The target is a type II toxin-antitoxin system RelE/ParE family toxin from Sphingobacteriaceae.

Target sequence: MPNTVIISSLAEKELQDSFDWYEEQRIGLGKRFLNQIEASIAAVANNPKSYPVKVGPYRQYVVSTFPFVIVYEYIAEGELVYILHIFHASQSPVKKLRRR

Starting nanobody, numbered sequentially along the chain: QLQLVESGGGLVQAGGSLRLSCTASGFSRVMGWFRQGPGKEREFVASIIVSDGSTYYADSVKGRFTISRDNAKNTLYLQMNSLKSEDTAVYYCAANLLNAYASPDNPEAWSYWGKGTRVTVSS

Backbone model:
Amino acid sequence: MPNTVIISSLAEKELQDSFDWYEEQRIGLGKRFLNQIEASIAAVANNPKSYPVKVGPYRQYVVSTFPFVIVYEYIAEGELVYILHIFHASQSPVKKLRRR
Amino acid sequence: QLQLVESGGGLVQAGGSLRLSCTASGFSRVMGWFRQGPGKEREFVASIIVSDGSTYYADSVKGRFTISRDNAKNTLYLQMNSLKSEDTAVYYCAANLLNAYASPDNPEAWSYWGKGTRVTVSS
Repeated sequence: MPNTVIISSLAEKELQDSFDWYEEQRIGLGKRFLNQIEASIAAVANNPKSYPVKVGPYRQYVVSTFPFVIVYEYIAEGELVYILHIFHASQSPVKKLRRR
Repeated sequence: QLQLVESGGGLVQAGGSLRLSCTASGFSRVMGWFRQGPGKEREFVASIIVSDGSTYYADSVKGRFTISRDNAKNTLYLQMNSLKSEDTAVYYCAANLLNAYASPDNPEAWSYWGKGTRVTVSS
């Protein structure tokens, strides 16, 4: 059974902002961005322990086509992947984690 | 920002029918309905995947309620038939930018919510 994924309110806002920005650059680019984020989240949900732990319990997945990082925690007791942030790779992961 | 506005709630006699609408102001890949009865937790009613129209229903409403969507109007519908007093609740529209990876019956898996529309079923 695949793990349950919950996306934090902060990560949802980051997704919305990024989607809007890409759509402003070119119609349809935001949807391509979301496709890659969905594929990335599916990869994490299927193999949540496969990606490196960076800060505390938090792991990072690097999105392959867009310059974004997914920060998540795997909570094994609930078979739960909690997505904390989805941010542009040029930004500091520590700053994003502290906003929790 | 994605905003959701419900309408169509009201007072209806048991056995009657009511149609709820939810207009979305932006893009989403999954939409659904939840409800919250007096003194109860918010519970899942139905969901639909925007791209292929796949639907999922709570057991308590299966066969009586139908979720559907008009893609051109970006509007979600809930057709409620054979209404019971137990269906009395505030009904909430919900949406996500991404396809759900959690069970749709978990309200924490949903990021965008409307303010709700009240449905009262009188006996």

All structures and outcomes here are model predictions rather than laboratory measurements.

What do F27L and L97H do to the starting nanobody? Its F27 rests against the target's F19, K31 and L34, and its L97 against L15 and Q16. Predicted binding is weaker. L27 no longer reaches the target's K31, H97 trades target L15 for E12, and the binder's R29 loses a hydrogen bond. Reduced hydrophobic contact is a plausible cause, though either substitution could be responsible.

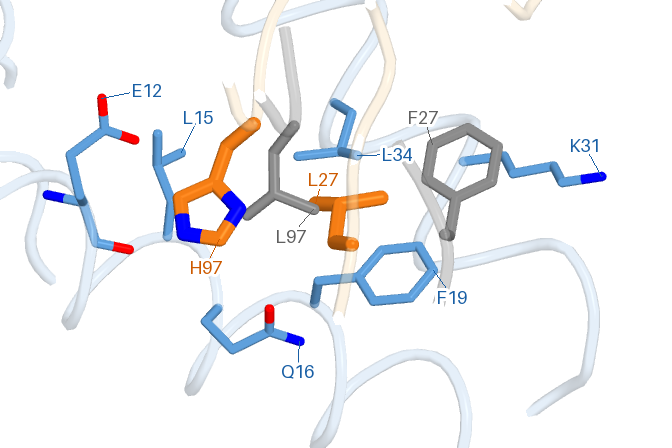
L97H and F27L near target L15, Q16, F19 and L34, with old side chains gray, new ones orange and target residues blue. In every panel, a dashed line is a polar contact in that particular model; the text follows the consensus of the predictions, so the two can differ.

How does the nanobody fare with R29Y and Y112N? R29 forms a salt bridge with the target's E38 and hydrogen bonds with its N35 and K31 backbone, while Y112 hydrogen-bonds to target Q16. This variant is expected to be a much weaker binder. It cannot be placed reliably on the target, so blaming those polar links is only an inference.

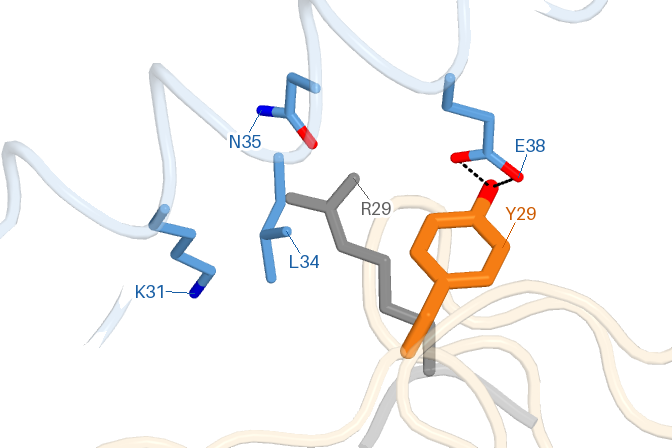
R29Y beside target K31, L34, N35 and E38.

What about R29W, Y101I and S111Y together? Beyond R29's polar network, Y101 touches the target's V5 and A42, and S111 hydrogen-bonds to target E12. The combination is computed to be strongly unfavorable. No dependable bound structure emerges to explain why, although tryptophan cannot reproduce arginine's salt bridge.

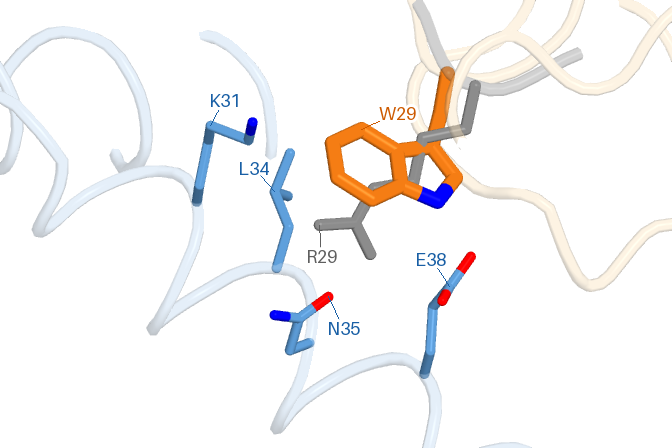
R29W with target K31, L34, N35 and E38.

What if Y101, beside target V5 and A42, and S111, bonded to target E12, instead take the substitutions Y101F and S111N? Predicted binding is stronger, and this design becomes the current lead. N111 hydrogen-bonds to the backbone of target I7 while still touching E12, whereas F101 makes no lasting contact. The binder's R29 also picks up target L34, and its A102 meets target P2. The new hydrogen bond may explain the gain, but the trial does not separate the substitutions.

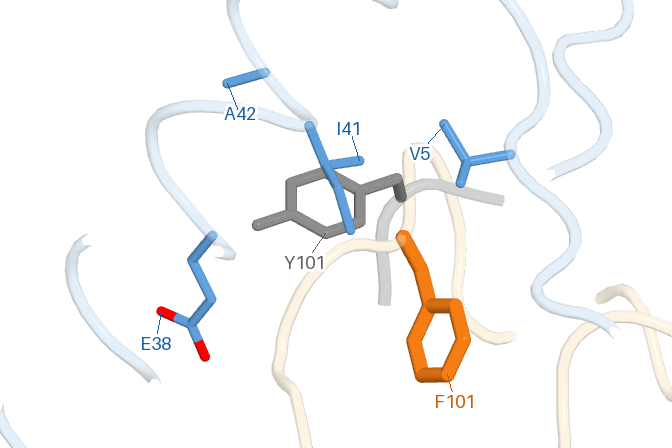
Y101F near target V5, E38, I41 and A42.

What comes of A100I, where the binder's alanine only grazes the target's V5 and I41? The substitution is computed to be favorable and is carried forward. Isoleucine settles against target V5, I7 and I41. Its larger nonpolar side chain probably covers a hydrophobic patch between strand and helix that alanine leaves open.

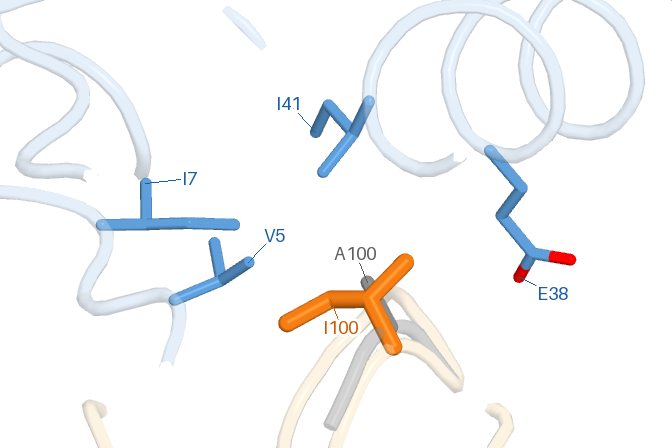
A100I among target V5, I7, E38 and I41.

Do D105A and A109L make a difference? D105 has no consistent target partner, and A109 just brushes the target's V5 and I6. The result is expected to be a weaker binder than the current lead. A105 remains out of contact and L109 only skims target T4, V5 and I6, so the contacts do not explain the decline.

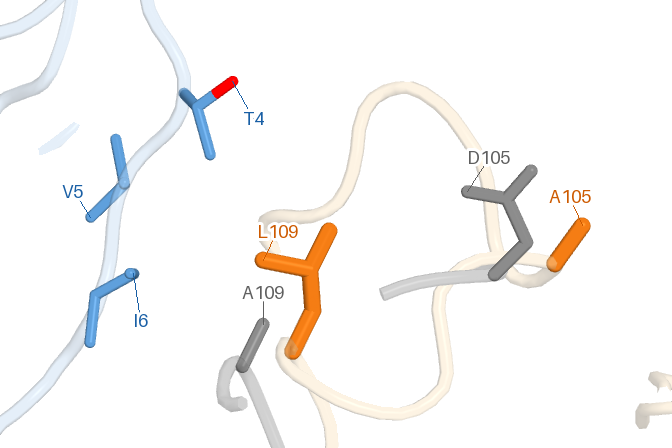
A109L and D105A, with target T4, V5 and I6.

How does L98H play out at a leucine nestled against the target's L15, L34 and E38? Predicted binding is far weaker. Histidine gains a hydrogen bond to target E12 but loses L34, and the binder's L97 and I100 let go of target L15 and V5, respectively. A polar ring seems poorly suited to this largely hydrophobic site, even with a bonding partner nearby.

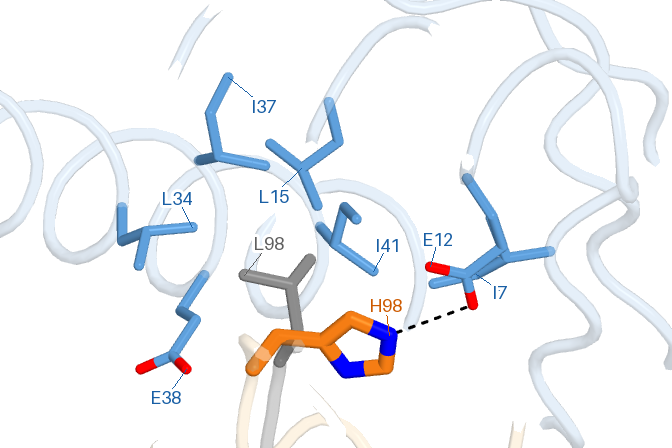
L98H surrounded by target E12, L15, L34 and E38.

What happens with F27D and N111K? F27 lies against the target's F19, K31 and L34, while N111 bonds to the backbone of target I7 and touches E12. The pair is computed to be highly unfavorable. K111 keeps the backbone bond, but D27 loses target L34 and scarcely reaches F19 and K31. Putting a charge on that hydrophobic surface is probably costly, though the lysine may contribute too.

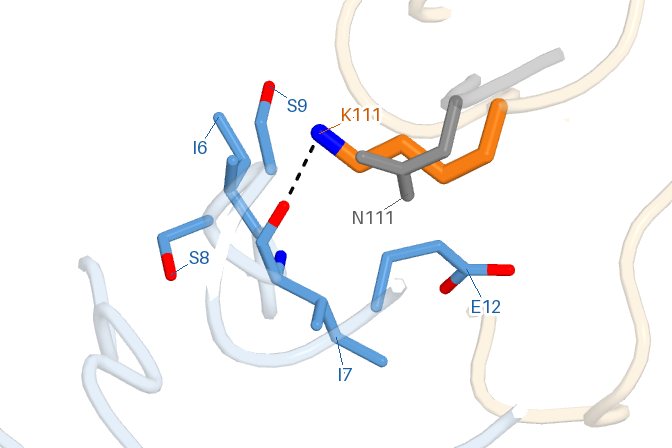
N111K alongside target I7, S8, S9 and E12.

And N111F alone, which puts an aromatic ring where asparagine meets the target's I7 backbone and E12? This design is expected to be a far weaker binder. Phenylalanine spreads across target I7, S8, S9 and E12, but its side chain cannot make the hydrogen bond. Broader contact apparently does not replace a compact polar fit.

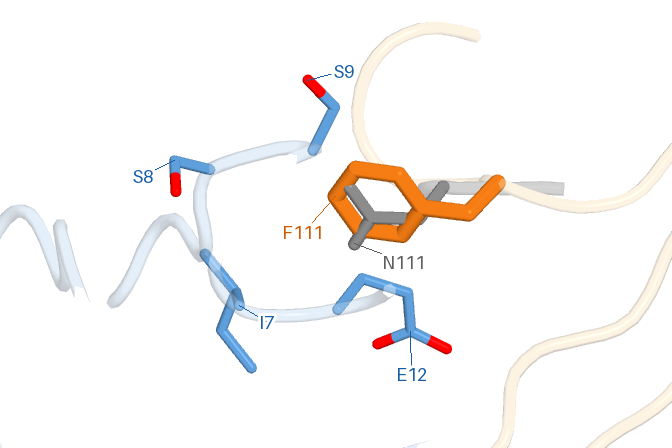
N111F next to target I7, S8, S9 and E12.

Where do F27Y and R29H take the design? F27 covers the target's F19, K31 and L34, and R29 engages its K31, L34, N35 and E38. Predicted binding is weaker than for the current lead. Y27 loses target K31, and H29 retains only a faint touch on E38. The binder's F101 gains contacts as its L98 and I100 shed some. Histidine is probably too short and too seldom charged to stand in for arginine, although the tyrosine's share is unknown.

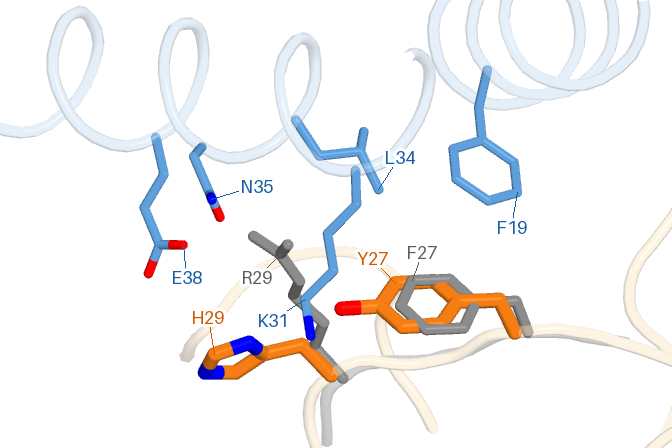
F27Y and R29H facing target F19, K31, L34, N35 and E38.

What is the effect of S51D and A109I? S51 makes no regular contact with the target, and A109 lightly meets target V5 and I6. Predicted binding is essentially unchanged, so the current lead stays. D51 finds no partner and I109 only brushes target T4, V5 and I6, which fits a neutral result.

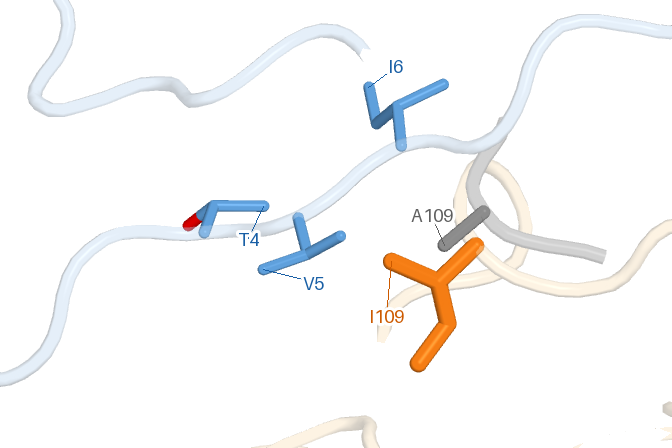
A109I by target T4, V5 and I6.

How does N111R compare with the asparagine that bonds to the target's I7 backbone and leans on E12? It is computed to be very unfavorable. Arginine touches target S9 and E12 but forms no salt bridge, and the I7 bond disappears, as does the bond from binder R29 to target K31. The side chain may simply be too long to sit as asparagine does.

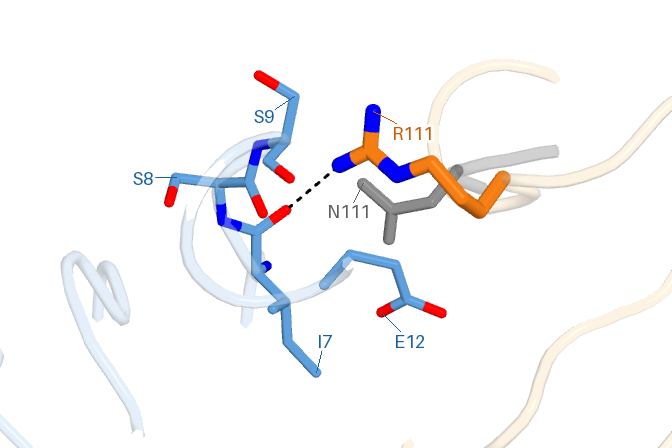
N111R near target I7, S8, S9 and E12.

What about the closer chemical match N111Q, paired with Y112A? Both old residues touch the target's E12, and N111 also holds its I7 backbone. The variant is expected to be a weaker binder. Q111 contacts target I7 and E12 without the hydrogen bond, and A112 hardly reaches E12. Glutamine's extra carbon may misplace the amide, but removing the tyrosine ring could also matter.

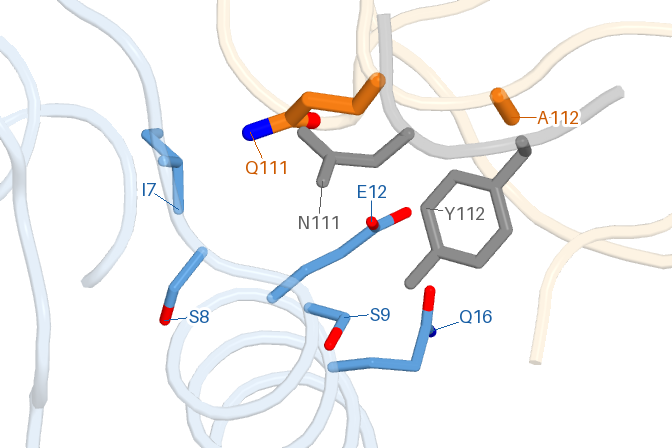
N111Q and Y112A with target I7, E12 and Q16.

What follows from R29F and L98I? R29 supplies the salt bridge to target E38 and neighboring hydrogen bonds, while L98 sits against target L15, L34 and E38. Predicted binding is much weaker. With no trustworthy placement of the nanobody, the new contacts are unknown. Losing the charge and altering the leucine's shape are both possible causes.

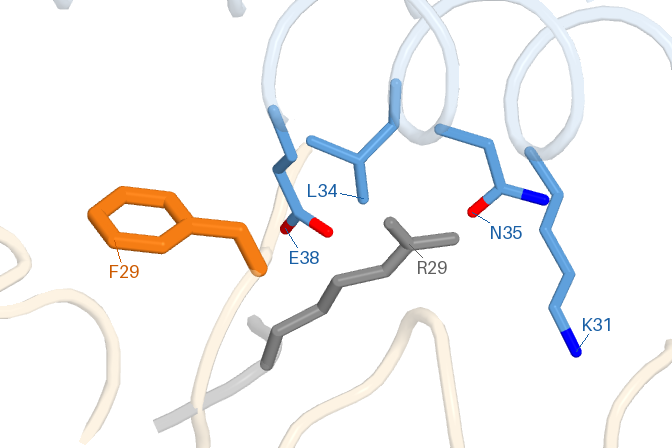
R29F opposite target K31, L34, N35 and E38.

How do N99R, A102G and A109L behave together? N99 hydrogen-bonds through its backbone to target E38, A102 touches target P2, and A109 grazes target V5 and I6. The trio is computed to be favorable and joins the current lead. R99 keeps the backbone bond and now also leans on E38, L109 rests on target T4, and G102 just brushes it. The binder's F101 gains a backbone-to-backbone hydrogen bond with target V5 and contacts with V5 and E38, although I100 loses target V5 and I41. Glycine's flexibility may let the loop settle along the target's strand, but no single substitution can be credited.

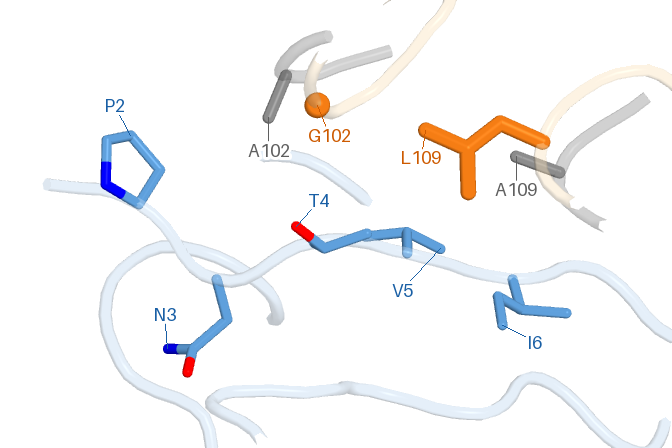
A109L and A102G along target P2 through I6.

What does D105A do by itself, at an aspartate with no persistent target contact? Predicted binding stays about the same, and the substitution is not kept. Alanine finds no partner either, suggesting that this position matters little in the current lead.

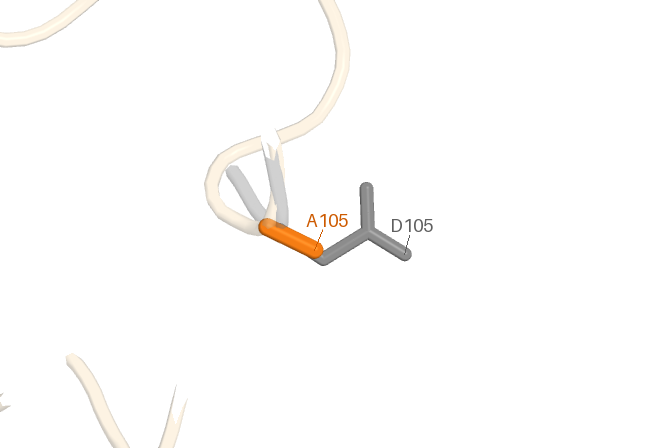
D105A, with no target residue close enough to be drawn.

The best design overall carries N99R, A100I, Y101F, A102G, A109L and S111N. It is expected to be a much stronger binder than the starting nanobody, and its interface is predicted with confidence.

Final sequence: QLQLVESGGGLVQAGGSLRLSCTASGFSRVMGWFRQGPGKEREFVASIIVSDGSTYYADSVKGRFTISRDNAKNTLYLQMNSLKSEDTAVYYCAANLLRIFGSPDNPELWNYWGKGTRVTVSS

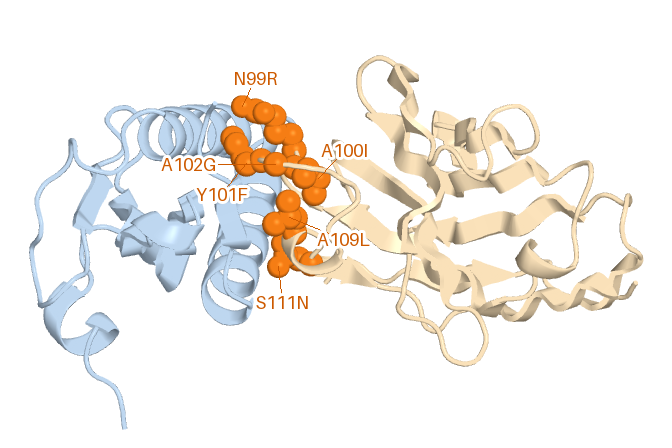
The whole final complex, with the target pale blue, the binder pale orange and side chains that differ from the start as orange spheres.

For this target, the predictions favor hydrophobic coverage bordered by well-placed polar groups. The binder's F27, L97 and L98 cover the helical surface around target L15, F19 and L34. Arginine at binder position 29 links to target K31, N35 and E38, while asparagine at 111 reaches the target's I7 backbone and tyrosine at 112 bonds to its E12 and Q16. Near the target's T4 to I7 strand, the predictions favor a binder with isoleucine at 100 and the combination of R99, G102 and L109, with F101 pairing backbones with target V5.

They argue against histidine at binder position 98 and longer or bulkier side chains at 111. Every design replacing F27 or R29 also has weaker predicted binding, though each carries more than one substitution. Changes at binder positions 51 and 105, which make no lasting target contact, show no predicted benefit.